# Changing a minibinder against a Variovorax DUF3037 domain-containing protein

Target sequence: MFKEGSYTYAVLRYVHDIGTAEFINVGVVVAACEAPRVAARFKTDYGRVKSAFPSLDTEVFLGRMKRLQGCFDSIDASRCLKVRAREGASIAALIRSVLPLEDSAIHWSPIGSGVGGPPEEVLESLYRRMVTKHELRRRH

Starting binder sequence: SFDEEVERAVVLMAQFRSGEKTFAQVLRELLEGYARLPGSDPEDRQLFRNVIGIVTPYMRAVERARNQ

Predicted starting complex, target first:
């Protein structure tokens, strides 16, 4: 069992109106700094996003979440090594290796970092804090 | 090809983690992979040096975990 040293992460934000800069966190990606591993989780529902932004096309939104999930799930150790060999250990390089989305409603947060356990455990903790906790605030 | 050598590197990392190969064996085989890359493509050779630079700290982390 390893203690994973450090990690980088990014949060995917749905920004309905660029002019207002209002957003909802809809996913998280984590990359281990010392191992060729990435873990990602994106929302599989639309309820909160639709409630906040009633004009949301829910099928388009879910399709994008599924596409992103599939893209990151397909990143194996070989692809991680190639991307890191070209561009460094930052998750920014892995994010760029996933095809850019054409819709401007989806934006990545600034890259964060930390120290913690395996990237999958870090992902679960970050997703709960960044995505699920945000949903709880809407219960007011 | 570069892609083939990267795939071998992934296999070597797994073999190291399982204990099938030692640090020295993995490093030697990575250097052999580097030598197989054509000298006419210096970008691929540099990229594979970078791969070796990623694998080496990984192996040291595995060893530290084993020694605790």
């Amino acid at each position: 069992m390893f203690k994973e040293g450090s990690y980088t992460y990014a949060v995917l934000r749905y920004v309905h109106d660029i002019g207002t800069a209002e957003f909802i966190n809809v996913g998280v990606v984590v990359a281990a700094c010392e191992a060729p591993r990435v873990a990602a989780r994106f929302k599989t529902d639309y309820g909160r996003v639709k409630s906040a932004f009633p004009s949301l096309d829910t099928e388009v939104f879910l399709g994008r979440m599924k596409r992103l999930q599939g893209c990151f799930d397909s990143i194996d150790a070989s692809r991680c090594l190639k991307v890191r060999a070209r561009e460094g250990a930052s998750i920014a390089a892995l994010i760029r290796s996933v095809l850019p989305l054409e819709d401007s409603a989806i934006h990545w947060s600034p890259i964060g970092s930390g120290v913690g356990g395996p990237p999958e455990e870090v992902l679960e903790s970050l997703y709960r804090r960044m995505v699920t906790k945000h949903e709880l605030r809407r219960r007011h | 090809s570069f892609d083939e050598e990267v795939e071998r590197a992934v296999v070597l990392m797994a073999q190291f983690r399982s204990g099938e190969k030692t640090f020295a064996q993995v490093l030697r085989e990575l250097l052999e992979g580097y030598a197989r890359l054509p000298g006419s493509d210096p970008e691929d050779r540099q990229l594979f040096r970078n791969v070796i630079g990623i694998v080496t700290p990984y192996m040291r982390a595995v060893e530290r975990a084993r020694n605790q």

All structures and binding effects described here were predicted by computer rather than measured.

## 1. S40A and T56I

The first variant changed the binder's S40, in a loop, and T56, in helix 3. Neither had steady contact with the target. With both changes in place, binding was expected to increase over the starting design.

A40 and I56 also stayed clear of the target, though binder A61 now packed on target F2. Isoleucine suits a helix better than threonine does, so the benefit may have come through the binder's own fold. Both changes were carried forward.

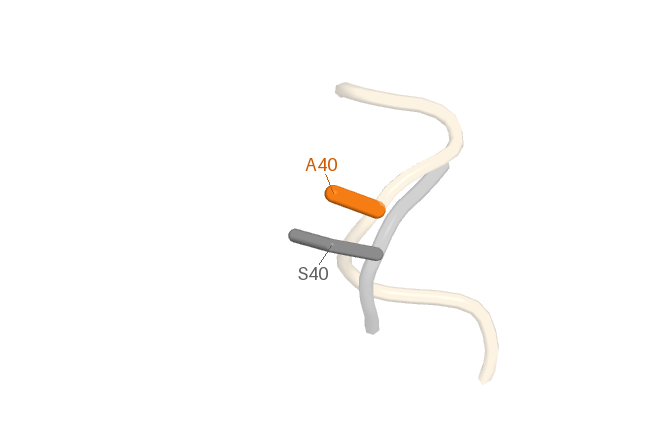
S40A is shown with the old side chain in gray and the new one in orange; target residues, blue in the close-ups, are too distant to appear here. Throughout, dashed lines are the polar contacts of just the one model drawn; some don't hold up in repeat predictions, and the text doesn't count them.

## 2. A9N and R60H

Binder A9, in helix 1, grazed target L81, while R60, in helix 3, made no lasting contact. Predicted affinity worsened sharply with A9N and R60H.

Neither new residue held a target contact, and binder Y58 lost its packing on target E34. Asparagine is polar and a poor helix former, so it may have unsettled helix 1 beside a hydrophobic target residue, although R60H could share the blame.

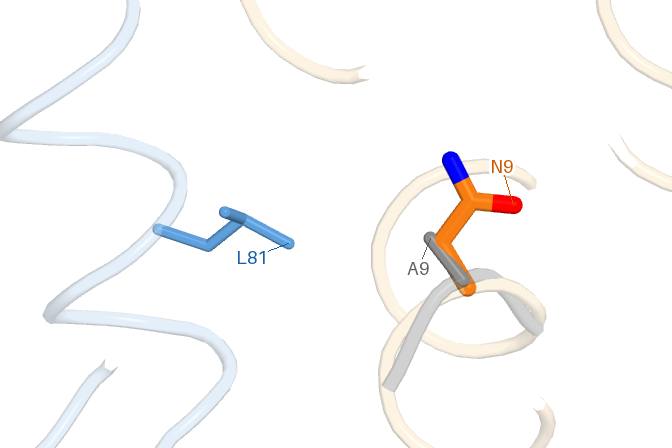
A9N is shown with target L81.

## 3. P57R

Binder P57 sat within helix 3 without steadily touching the target. With P57R applied, modelled binding was enhanced.

R57 only brushed target E34, and binder M13 gained packing on target L81. Proline lacks the backbone NH needed for helical hydrogen bonding, so replacing it probably steadied the helix. A positive charge near E34 may also have helped. This variant became the best design so far.

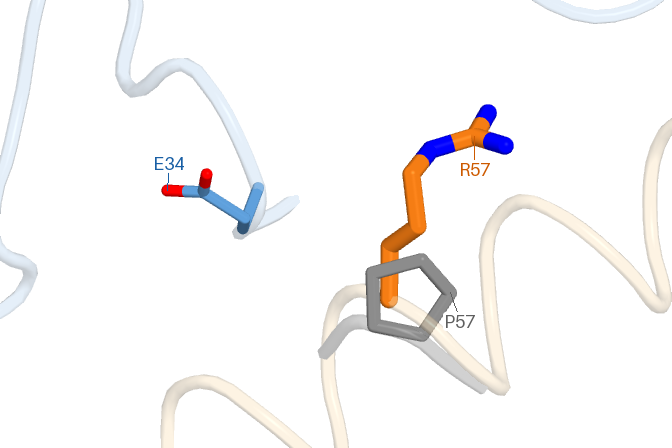
P57R is shown with target E34.

## 4. E7H

Binder E7, in helix 1, formed a hydrogen bond with target S78. E7H was evaluated, and its predicted effect on binding was neutral.

H7 made only glancing contact with S78. The hydrogen bond was apparently worth little, perhaps because water can satisfy such polar groups about as well. E7 was retained.

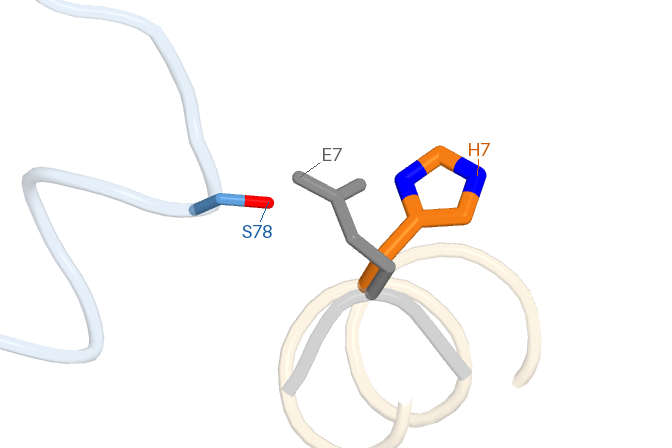
E7H is shown with target S78.

## 5. A40S

This change restored the original serine in the binder's loop, where A40 had no steady target contact. If tested, the variant would be expected to come out level with the best design so far.

S40 did not engage the target either. Since the reversal made little difference, T56I was the likelier source of the first variant's gain. A40 stayed.

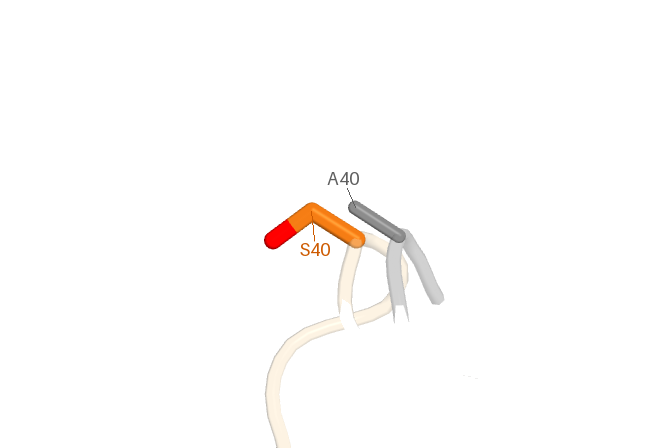
A40S is shown, with no target residue near enough to draw.

## 6. R17W and R64N

Binder R17, in helix 1, rested on target F2, and R64, in helix 3, skimmed target E34. The binder bearing R17W and R64N was predicted to stick about as well as the best design so far.

W17 packed on target M1 instead, while N64 had no stable contact. One contact at the target's N-terminus may simply have substituted for another. Neither change was kept.

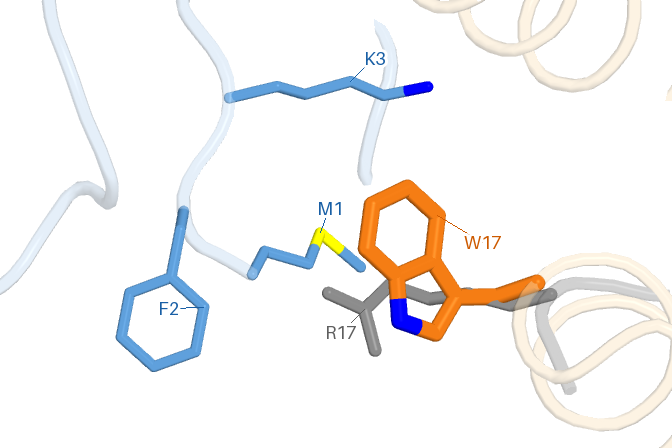
R17W is shown with target M1, F2 and K3.

## 7. V6I and A61M

Binder V6, in helix 1, lay against target S78, L81 and K82, and A61, in helix 3, against target E34. Once V6I and A61M were introduced, binding was expected to stay level with the best design so far.

I6 kept the same partners, and M61 reached target G5 as well as E34. Both sites seemed to have room for a larger nonpolar side chain without rewarding it, and the pair was set aside.

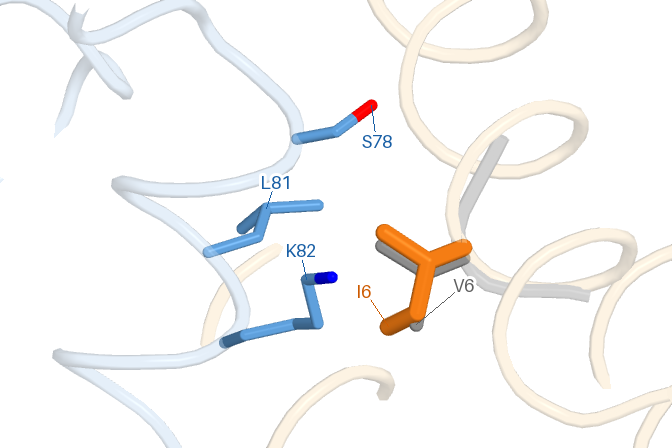
V6I is shown with target S78, L81 and K82.

## 8. E43Q and L47V

In helix 3 of the binder, E43 formed a salt bridge with target R86, and L47 packed on target A85 and R86. Computed affinity was maintained with E43Q and L47V.

The uncharged Q43 lost the bridge, while V47 kept leucine's partners. Packing on target L81 was gained by binder V51 and lost by binder M13. The salt bridge appeared dispensable, as solvent-exposed ones often are. The changes were not adopted.

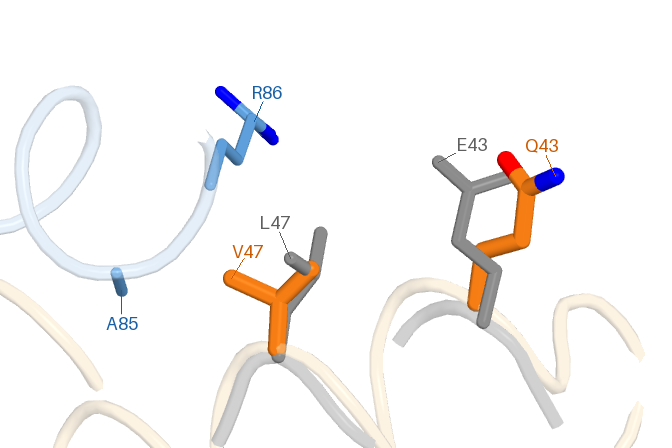
L47V and E43Q are shown with target A85 and R86.

## 9. V10L and A61F

Binder V10, in helix 1, touched target A77 and S78, while A61 touched target E34. With V10L and A61F applied, predicted binding was about unchanged.

L10 additionally reached target L81, and F61 spread across target E4, G5 and E34. Binder V51 gained packing on L81, and binder R57 formed a salt bridge with E34. However, binder V6 lost target S78 and binder M13 lost L81. The added bulk seemingly rearranged the interface without improving it, and neither change was carried on.

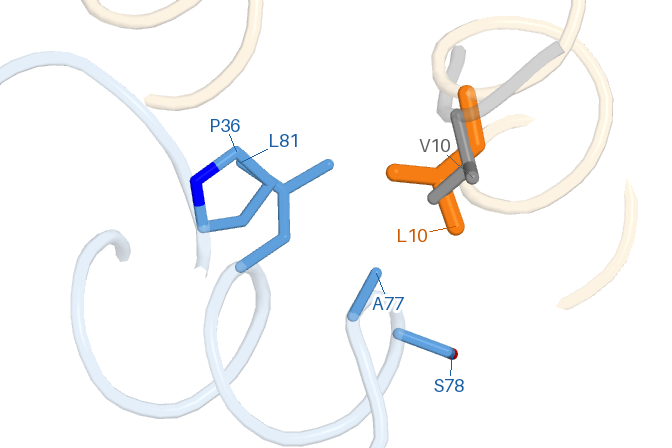
V10L is shown with target P36, A77, S78 and L81.

## 10. M13Q and A61E

Binder M13, in helix 1, packed on target P36 and L81, and A61 on target E34. M13Q and A61E were evaluated together, and the prediction for binding was unfavorable.

Q13 retained only P36, and E61 scarcely met E34. Glutamine put a polar group on a hydrophobic patch, while glutamate placed like charges close together. Either could explain the decline, though losing the M13 contact with L81 had been tolerated in other variants.

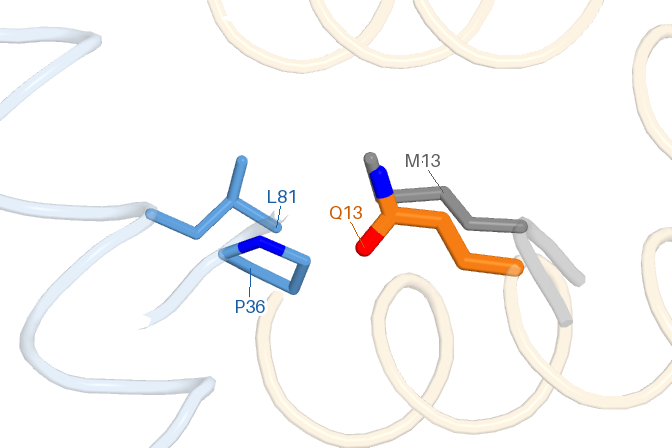
M13Q is shown with target P36 and L81.

## 11. R17K

This change kept the positive charge of binder R17 but removed its flat guanidinium group; the arginine had leaned on target F2. In a test, R17K would be expected to finish even with the best design so far.

K17 had no persistent target contact. Together with the tryptophan variant, this suggested that position 17 contributed little. Arginine remained.

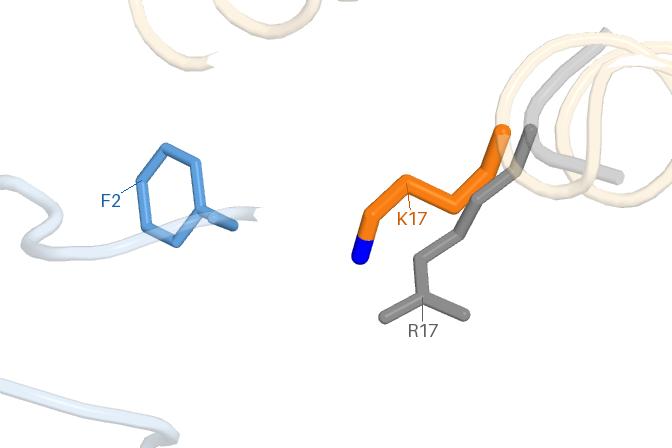
R17K is shown with target F2.

## 12. I54Y and V62M

In the binder's helix 3, I54 nestled against target L81, R84 and A85, and V62 against target F2. The binder bearing I54Y and V62M was predicted to stick less well than the best design so far.

Y54 hydrogen-bonded to target R84 and the backbone of target E34 and A35, and packed on E34, L81 and R84, but no longer on A85. M62 stayed on F2. The new bonds may not have repaid the cost of fitting a bulky ring and stripping water from polar groups, although the effect of V62M was not separated out.

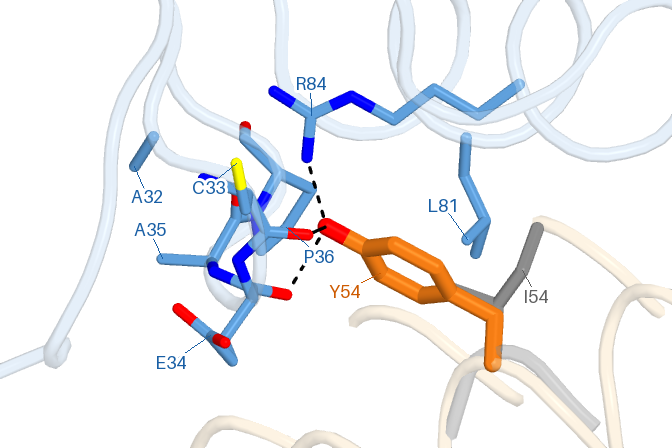
I54Y is shown with target A32, C33, E34, A35, P36, L81 and R84.

## 13. E7P and V51K

Binder E7 hydrogen-bonded to target S78, and V51, in helix 3, lightly touched target L81 and A85. Once E7P and V51K were made, binding was expected to fall far below that of the best design so far.

The variant could not be placed reliably on the target, leaving its contacts unknown. Proline could have distorted helix 1, and lysine could have forced a charge against a nonpolar surface. The tolerance of E7H argued against the lost hydrogen bond as the cause.

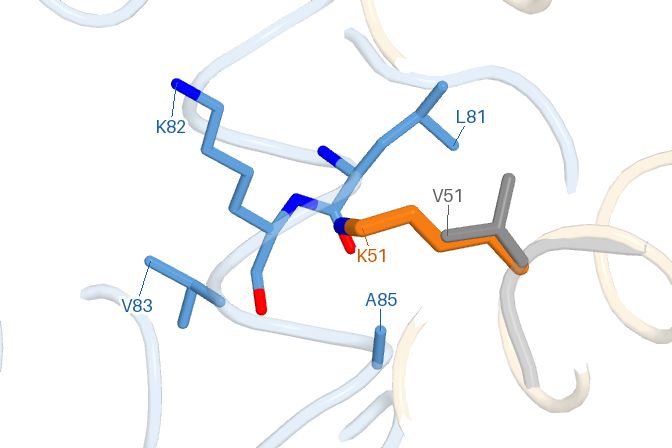
V51K is shown laid onto the earlier design's pose, with target L81, K82, V83 and A85.

## 14. Y58A

Binder Y58, in helix 3, covered E34 and A35 in a target loop. Predicted affinity worsened with Y58A.

A58 reached only E34, and binder M13 slipped off target L81. Because this change was made alone, the loss could be assigned to removing tyrosine, whose ring probably filled space against the loop that a methyl group could not.

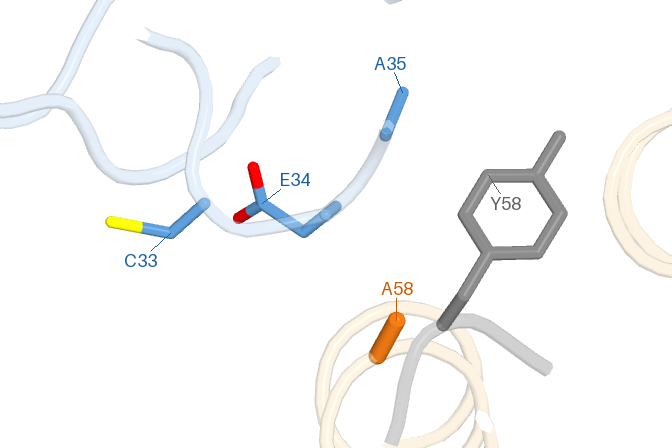
Y58A is shown with target C33, E34 and A35.

## 15. R17S and V51L

Binder R17 lay on target F2, and V51 just reached target L81 and A85. With R17S and V51L applied, modelled binding was greatly reduced.

S17 made no steady contact. L51 packed more fully on L81 and A85, but binder I54 lost L81 and binder D3 lost its salt bridge with target K82. Leucine may have acted as a wedge, displacing other contacts. The earlier tolerance at position 17 pointed toward V51L, though serine there was never tried alone.

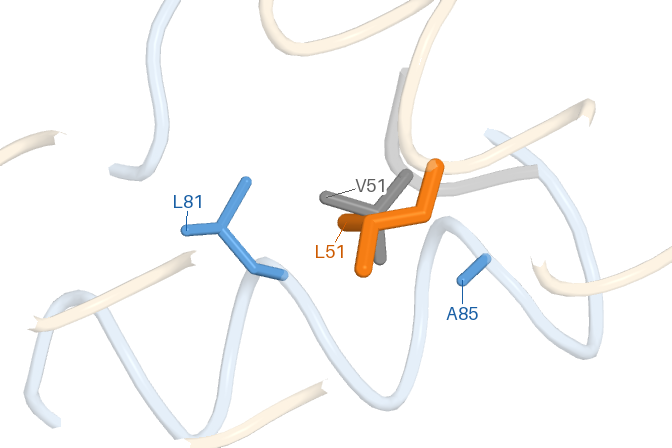
V51L is shown with target L81 and A85.

## 16. L47V

This variant shortened binder L47, which packed on target A85 and R86, while leaving E43 intact. L47V was evaluated, and the computed effect on binding was neutral.

V47 kept both partners, and binder V51 again gained packing on target L81 as binder M13 lost it. The match with variant 8 suggested that L47V caused that shift and that E43Q had been harmless. L47 was retained.

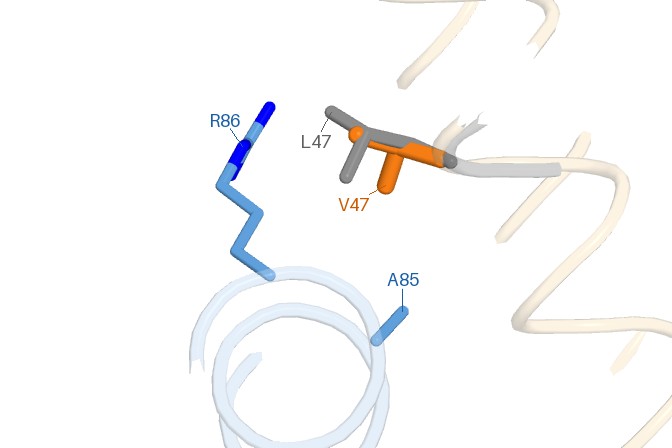
L47V is shown with target A85 and R86.

## What the predictions favor for this target

The best design overall was variant 3, carrying S40A, T56I and P57R. It had a confidently modelled interface and was predicted to bind better than the starting design.

Final binder sequence: SFDEEVERAVVLMAQFRSGEKTFAQVLRELLEGYARLPGADPEDRQLFRNVIGIVIRYMRAVERARNQ

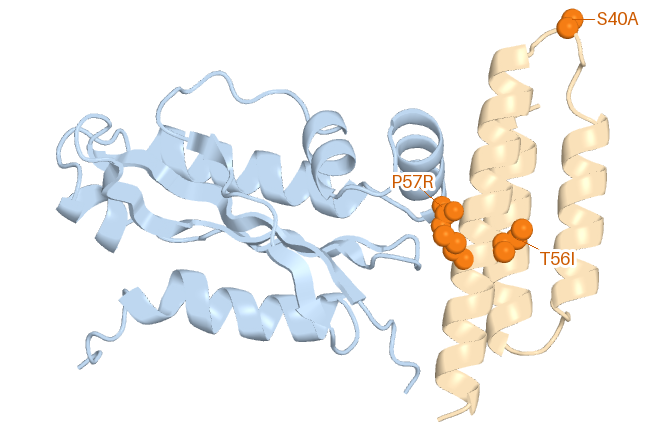
The final complex is shown with the target in pale blue, the binder in pale orange and the side chains that differ from the start as orange spheres.

The predictions favored nonpolar side chains of moderate size against the target's helical surface from A77 to R86. Binder V6, V10, M13 and I54 gathered around target L81, with L47 beside target A85. Binder D3 paired with target K82, and binder N50 hydrogen-bonded to the backbone of A85, though neither was varied. Against the target's E34 to P36 loop, binder position 58 favored tyrosine over alanine, while binder V62 and A65 rested on target F2.

The modelled gains came from positions with little or no target contact, probably by steadying helix 3. Positions 7, 17, 43 and 47 tolerated some substitution, and modest or even aromatic additions of nonpolar bulk among positions 6, 10 and 61 earned nothing.

The predictions argued against proline within the binding helices and against losing the ring at 58. On the less certain evidence of paired changes, they also favored keeping 9 and 13 nonpolar, 51 small and uncharged, 54 compact and aliphatic, and 61 free of negative charge beside target E34.